Designing a minibinder against an AbiEii/AbiGii family toxin

A proline, set in a long loop with leucine, isoleucine and valine side chains nearby, is the landmark of this binding site. It belongs to the target, a nucleotidyl transferase of the AbiEii/AbiGii toxin family from Actinomycetota. The binder is a helical miniprotein of 63 residues. All structures here are computer-generated, and the effects on binding are predicted from them rather than measured.

Target sequence: MVELVPYRPDEILEVLERHNVLYVVIGGFAAELRGSPYVTRDVDVTPARTRENFTRLAASLRELDAKLRVADMDEPLAIPLDERTFGQGTTWTFVTKHGYLDIALLPDGTRGYDDLKRSATHEQITDSVTIMVAALADVIRSKEAAGREKDRAVLPILRQVLERSRLKDRDDYGMEL

Starting binder: DKEKELKKAVAYLKIFYPEVYKELLSKGYKDIFNPEAFEEFRKFLKKKYPDVYEELVEFLKKQ

Structure prediction before any mutation:
């Protein structure tokens, strides 16, 4: 058992879906769903940037008992969670009762939700949870734009995964979710 | 203890009032994790941004 923070991504995403949050799953979790051999312990999402959607997201975070992870602090910070939470800034790192949830409004190399949604597809991850997941090509483009050392380290493998998937039929026989 | 409270105050300003936070940095409050600097920080906020100051005080009380 991870003694401090659980990893139940399906539980996090179930809450987001039940609150009708508009978002696209991105980052390492998206890559994993697209066939990456690397696993992650974070759920990363890009929500739509509307006041209504931020209200829904805030309600989800309240149900998840979300607290903000702050550098150099031992304890997460219990900030107000309402539509103004996302009014300034582009990224938030939360710890929730079901694990880590990161919000990125404008992942590097993208124009955010509307951009990512164009190639995103619905993927069923449990019997009852279906989510929108970024295309692997978009995850790769975002990591290329970010240019961090850790991004450069995984990009060759992700490109191989993408190439392999394109050599198959256009019908996607990938991970059943 | 005062260091923890200061960290919470700084985090709050960065999230909800980033322009006020940037102004504090530009005025030479580079080490806002310094408790002695905290009093000058409070005086600045209370004088120039009293609404922000009151909101911050309420936030810290709830912690």

The proline is target P80, which the starting binder meets with Y12 and F16 from helix 1 and F59 from helix 4. Every mutation is in the binder, and all residues numbered 68 or higher are the target's. Each round builds on, and is compared with, the best design so far, called the reference.

1. Q: Is the S26→G variant expected to keep, gain or lose binding to the target? A: It is likely to keep it. Position 26 lies in helix 2, where neither serine nor glycine makes lasting contact with the target. Glycine can loosen a helix, but no cost is apparent here. The starting design remains the reference.

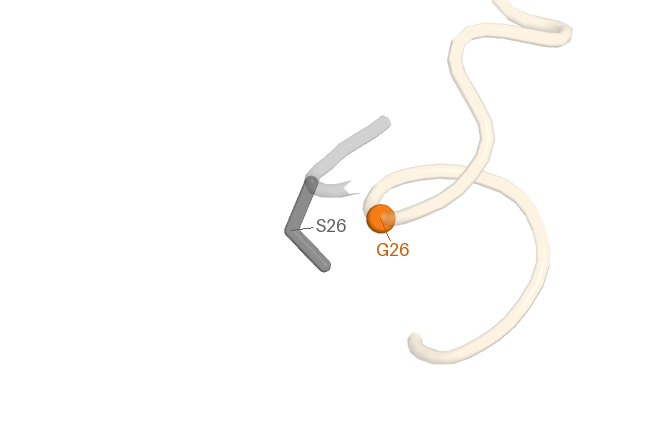
S26→G, with no target residue near enough to draw; close-ups show the old side chain in gray, the new one in orange and target residues in blue. Each close-up shows one of several predicted models, with close polar atoms joined by dashes; some don't hold up in repeat predictions, and the text doesn't count them.

2. Q: Were the binder to carry I15→W, how would it fare? A: Likely worse than the reference. I15, in helix 1, rests against target L68, whereas the tryptophan variant cannot be placed reliably on the target. The large, rigid ring may be too much for a space that accepts isoleucine. I15 stays.

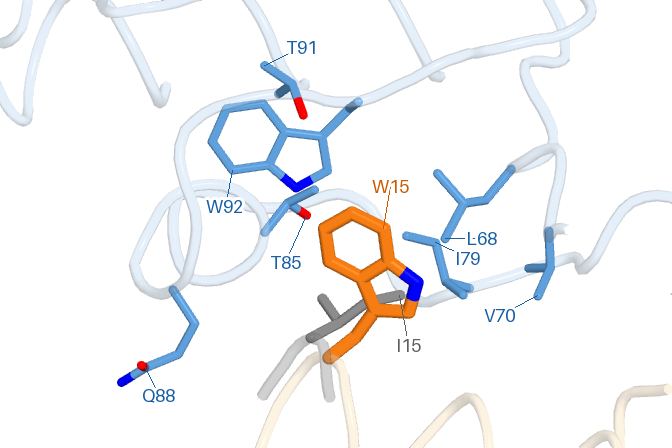
I15→W among target L68, V70, I79, T85, Q88, T91 and W92.

3. Q: Does F16→P compromise recognition of the target? A: Yes, recognition is predicted to suffer. F16 reaches from helix 1 to target I79, P80, R84 and T85, and with proline no dependable bound arrangement emerges. Proline removes the broad aromatic surface and lacks the backbone NH that helices use for hydrogen bonding, so both packing and local shape may suffer. The mutation is dropped.

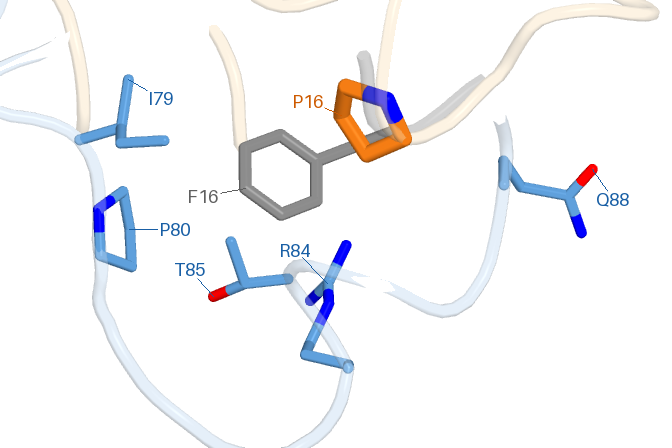
F16→P laid onto the earlier design's pose, with target I79, P80, R84, T85 and Q88.

4. Q: Should A11→S keep, gain or lose binding? A: It is expected to keep it. Serine touches target V70 from helix 1 just as alanine does, although binder I15 loses its contact with target L68. The similar size probably makes the swap tolerable, while the hydroxyl offers little to a nonpolar neighbour. The reference retains A11.

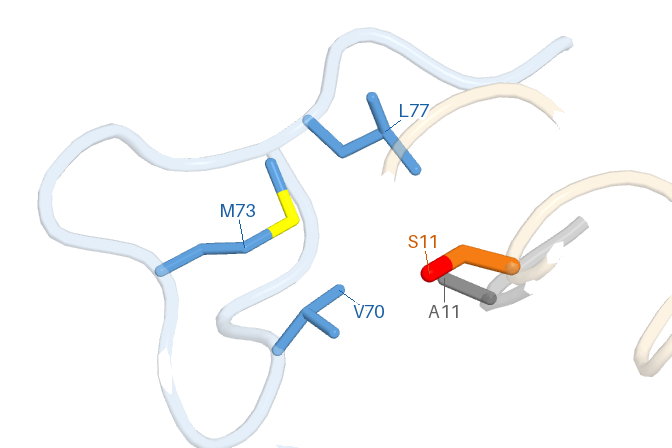
A11→S beside target V70, M73 and L77.

5. Q: How would a binder carrying both A11→G and Q63→N fare? A: It is predicted to do worse than the reference. Beforehand, A11 touches target V70, and Q63, at the binder's tail, hydrogen-bonds to the backbone of target A78. Afterwards the binder's placement is uncertain. Glycine removes a methyl group and may weaken helix 1, and asparagine shortens the amide's reach, but the two effects cannot be separated. Neither mutation is kept.

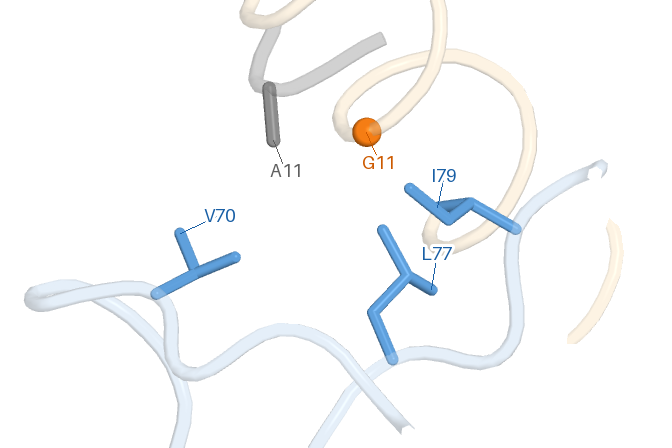
A11→G with target V70, L77 and I79.

6. Q: Does Q63→E impair recognition of the target? A: No, predicted recognition is about the same. The hydrogen bond to the backbone of target A78 gives way to a glancing contact, perhaps because glutamate lacks glutamine's hydrogen-bond donor. This bond at the end of the chain seems to contribute little. Q63 stays.

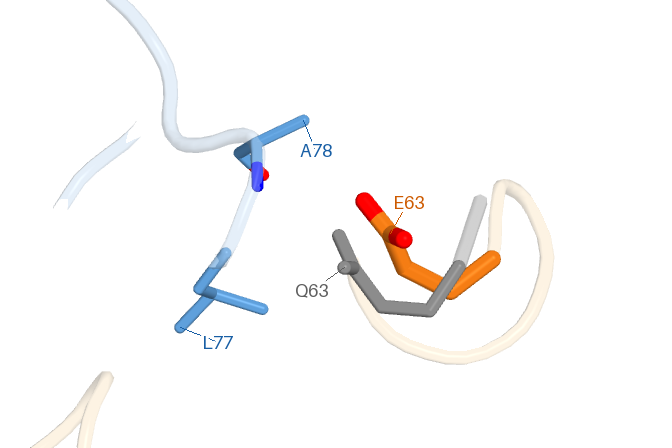
Q63→E near target L77 and A78.

7. Q: Is F16→Y expected to keep, gain or lose binding? A: It is likely to gain binding. The ring still lies against target I79, P80 and R84, and the contact with target T85 becomes a hydrogen bond. Tyrosine appears to suit a spot where nonpolar surface meets a polar side chain, even though binder I15 slips away from target L68. Y16 enters the reference.

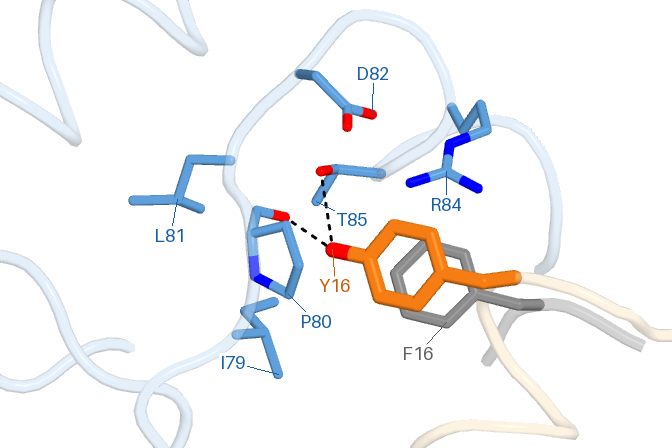
F16→Y with target I79, P80, L81, D82, R84 and T85.

8. Q: Were the binder to carry E55→S, how would it compare? A: Likely worse than the reference. E55, in helix 4, forms a salt bridge with target R84, while the short, neutral serine finds no consistent partner. Binder Y16 also loses contact with target I79. Removal of the charge pair is the simplest explanation, and E55 is retained.

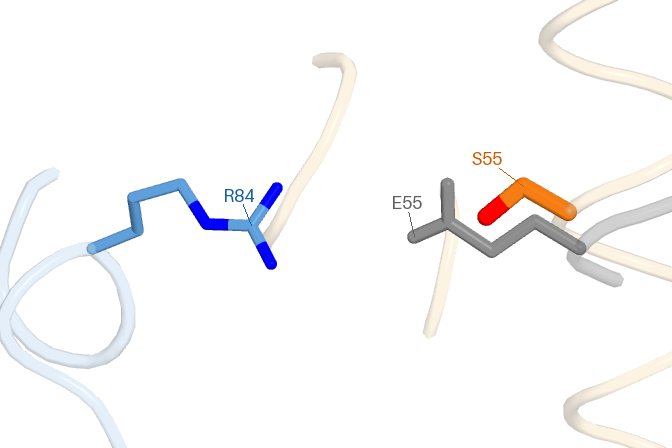
E55→S with target R84.

9. Q: Do K7→F and Y16→M together compromise recognition? A: Yes, severely, according to the prediction. In the reference, K7 of helix 1 hydrogen-bonds to the backbone of target D72 and lies along M73, while Y16 bonds to target T85. The variant has no trustworthy bound model. Both replacements give up a hydrogen-bond donor, and methionine also gives up the ring against target P80, so either could be responsible. Both are discarded.

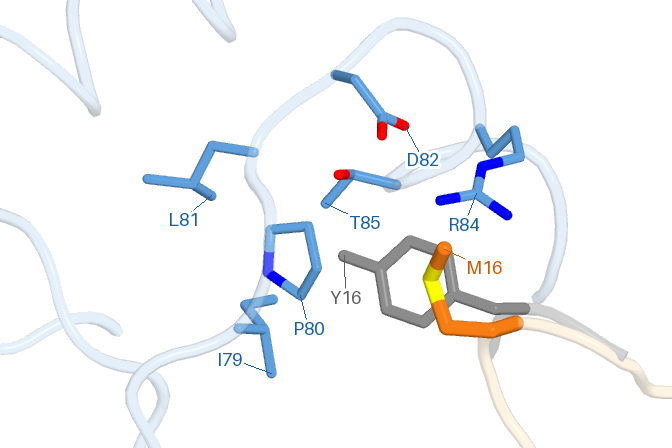
Y16→M laid onto the earlier design's pose, with target I79, P80, L81, D82, R84 and T85.

10. Q: How would the binder fare with Y12→E and Y16→A? A: Likely far worse than the reference. Both tyrosines press on target P80, and without them the binder finds no convincing position. Aromatic faces pair well with proline, and a carboxylate and a methyl group are probably poor substitutes, though each mutation's share is unknown. The reference is unchanged.

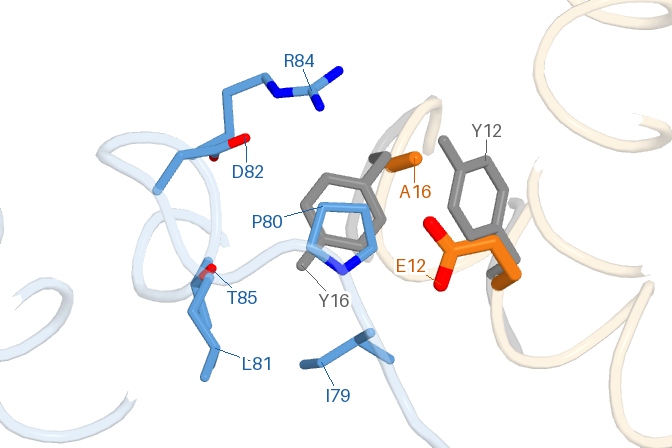
Y12→E and Y16→A laid onto the earlier design's pose, with target residues including I79, P80, R84 and T85.

11. Q: With A11→F and Y16→F, is binding expected to hold, rise or fall? A: It is likely to hold. A11 only grazes target V70 and L77, whereas F11 contacts both, plus L68 and M73. F16 still touches target P80, R84 and T85, but loses I79 and the hydrogen bond. Elsewhere, binder K4 gains a salt bridge to target D74 and I15 meets target W92, while K7 leaves target M73 and F59 leaves target L77. Since round 7 favors tyrosine at 16, the added packing at 11 plausibly offsets the return to phenylalanine. The pair is not adopted.

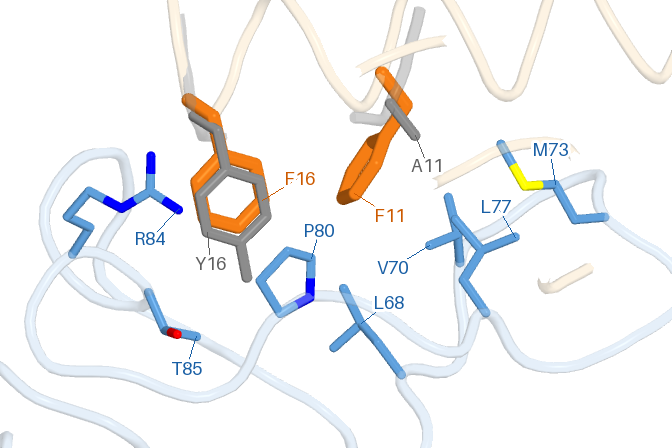
A11→F and Y16→F with target L68, V70, M73, L77, P80, R84 and T85.

12. Q: Does F41→H compromise recognition of the target? A: No, it is predicted to be essentially unaffected. Position 41 is in helix 3, and neither ring engages the target in a sustained way. Binder Q63 picks up some packing against target A78, with no evident benefit. F41 stays.

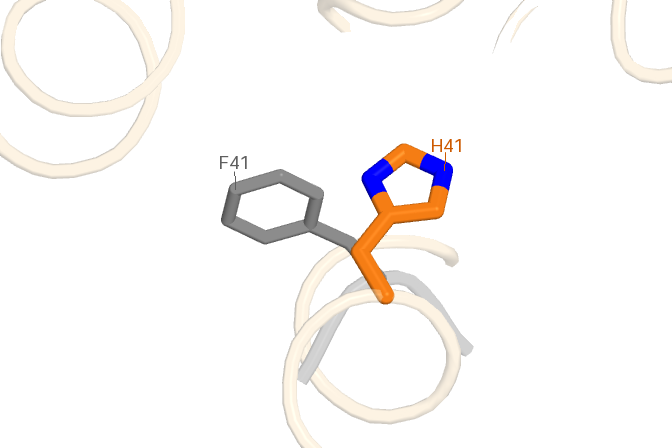
F41→H, with no target residue close enough to show.

13. Q: Should the K7→S variant keep, gain or lose binding? A: It is likely to lose binding. Lysine lays its long carbon chain against target M73 and hydrogen-bonds to the backbone of D72. Serine merely brushes M73, and is presumably too short to do either job. The reference keeps K7.

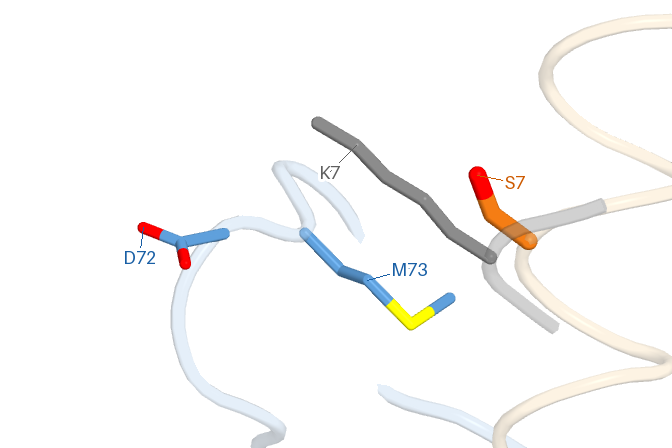
K7→S beside target D72 and M73.

14. Q: Were the binder to carry K7→Y, how would it fare? A: Likely far worse than the reference. Lysine's contacts with target D72 and M73 give way to a complex too uncertain to interpret. Taken with the serine result, this suggests that the position needs more than size, perhaps lysine's mix of reach, flexibility and positive charge. The mutation is set aside.

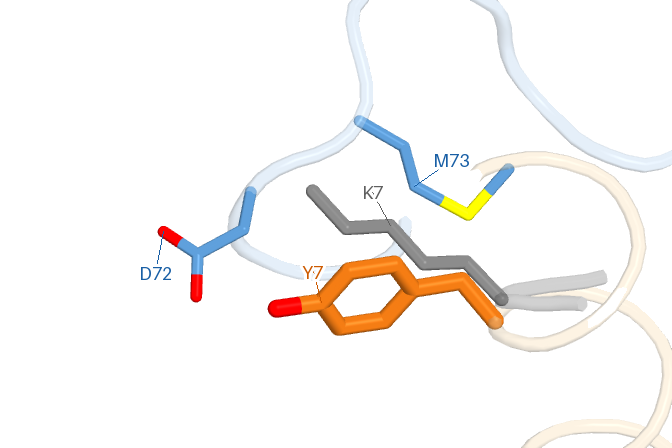
K7→Y beside target D72 and M73.

15. Q: Does A11→V compromise recognition? A: No, predicted recognition improves. Where alanine only skims target V70 and L77, valine settles against both, its extra methyl groups apparently filling a nonpolar gap. Binder K7 loses its hydrogen bond to target D72 in this model, so that bond may not be all that lysine offers. V11 joins Y16 in the reference.

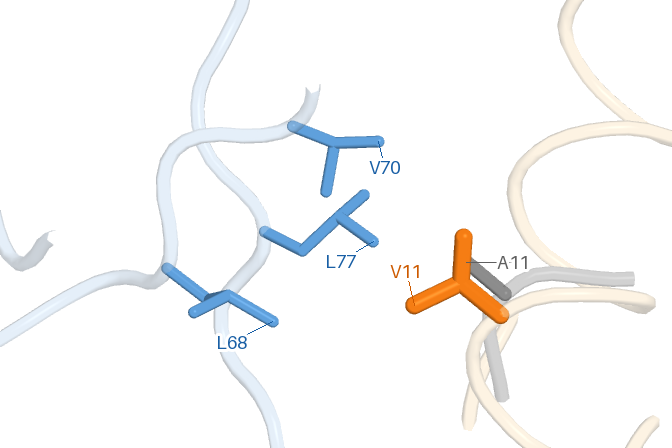
A11→V with target L68, V70 and L77.

16. Q: Is a variant with I15→M and Y16→Q expected to keep, gain or lose binding? A: It is likely to lose a great deal. In the current reference, I15 touches target T85, while Y16 covers target P80, R84 and T85 and hydrogen-bonds to T85 and the P80 backbone. The variant cannot be positioned with any assurance. Glutamine can form hydrogen bonds but has no ring, and every variant lacking an aromatic residue at 16 has fared poorly, although this pair does not isolate the cause. Neither mutation is adopted here.

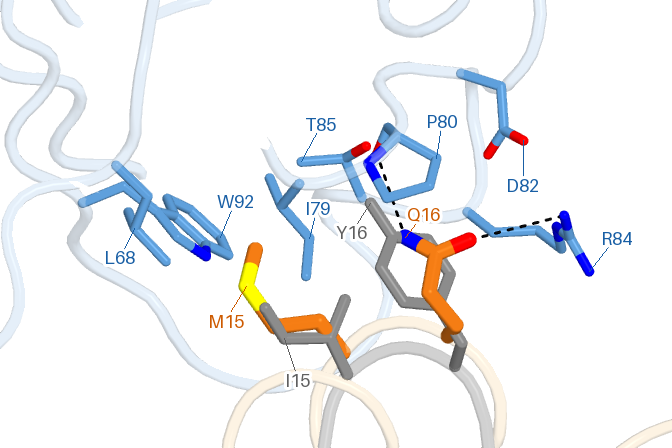
I15→M and Y16→Q with target L68, I79, P80, D82, R84, T85 and W92.

17. Q: How would the binder fare with Y12→F? A: Likely better than the reference. Either ring sits against target P80, so the hydroxyl appears dispensable, and this contact alone does not explain the gain. Binder Y17, in the loop after helix 1, acquires a hydrogen bond to target R84, which may reflect a small favorable shift. F12 is carried forward.

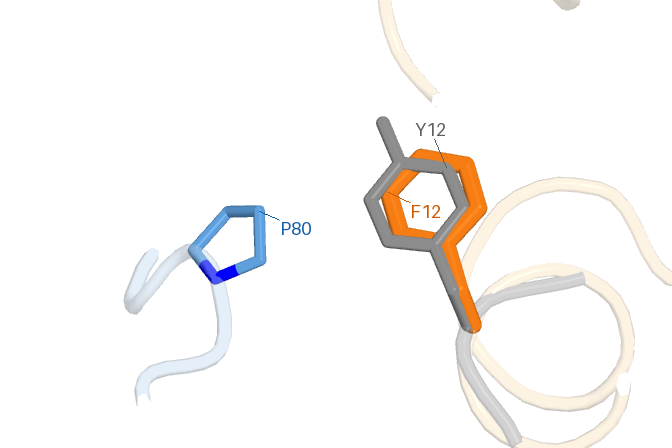
Y12→F with target P80.

18. Q: Do I15→M and F59→M together compromise recognition? A: No, recognition is predicted to improve. I15 touches only target T85, whereas M15 also reaches L68 and I79. In helix 4, M59 preserves phenylalanine's contacts with target I79 and P80, while binder Y16 loses touch with I79. Flexible methionine may fit at 15 where rigid tryptophan seemingly does not, but neither mutation is tested alone, so the credit belongs to the pair. Both are kept.

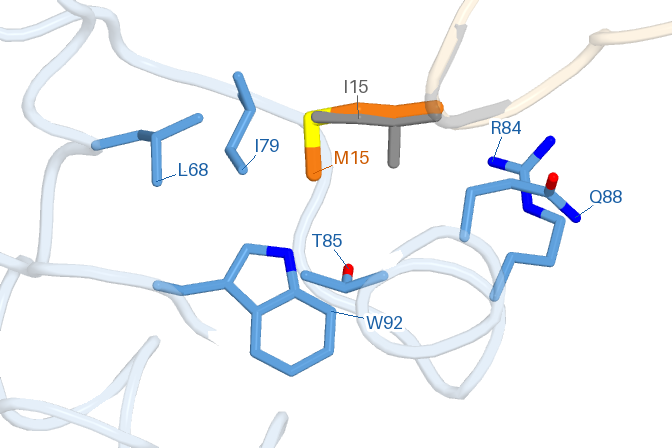
I15→M with target L68, I79, R84, T85, Q88 and W92.

The best design overall comes from round 18 and carries A11→V, Y12→F, I15→M, F16→Y and F59→M. It is predicted to bind far better than the starting binder, and its interface is modelled with confidence.

Final binder: DKEKELKKAVVFLKMYYPEVYKELLSKGYKDIFNPEAFEEFRKFLKKKYPDVYEELVEMLKKQ

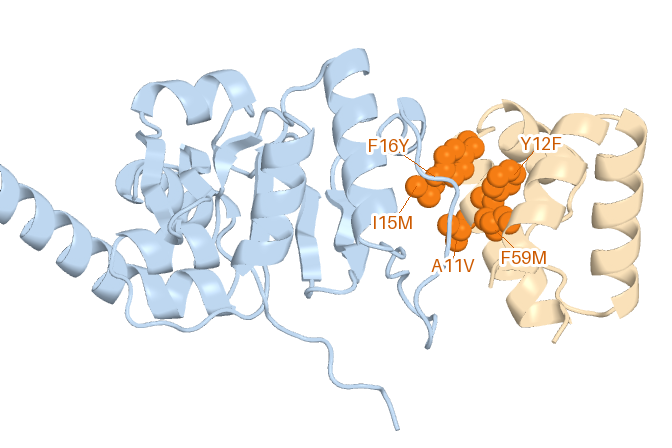
The whole final complex, with the target in pale blue, the binder in pale orange and the side chains that differ from the start as orange spheres.

The predictions favor a binder whose helix 1, supported by helix 4, covers the target's nonpolar loop. Position 16 does best with an aromatic ring, preferably tyrosine, which lies against target P80 and R84 and hydrogen-bonds to T85. Phenylalanine is favored at 12, against target P80, and a nonpolar side chain larger than alanine, such as valine, at 11, against target V70 and L77. Methionines at 15 and 59 are favored as a pair around target I79. At the edges, the predictions support lysine at 7, beside target D72 and M73, and glutamate at 55, paired with target R84.

The single mutations tried at 26, 41 and 63 make little predicted difference. The predictions argue against tryptophan at 15, proline at 16, serine or tyrosine at 7, and removing the charge at 55. On the weaker evidence of paired mutations, they also discourage glycine at 11, glutamate at 12 and other nonaromatic side chains at 16.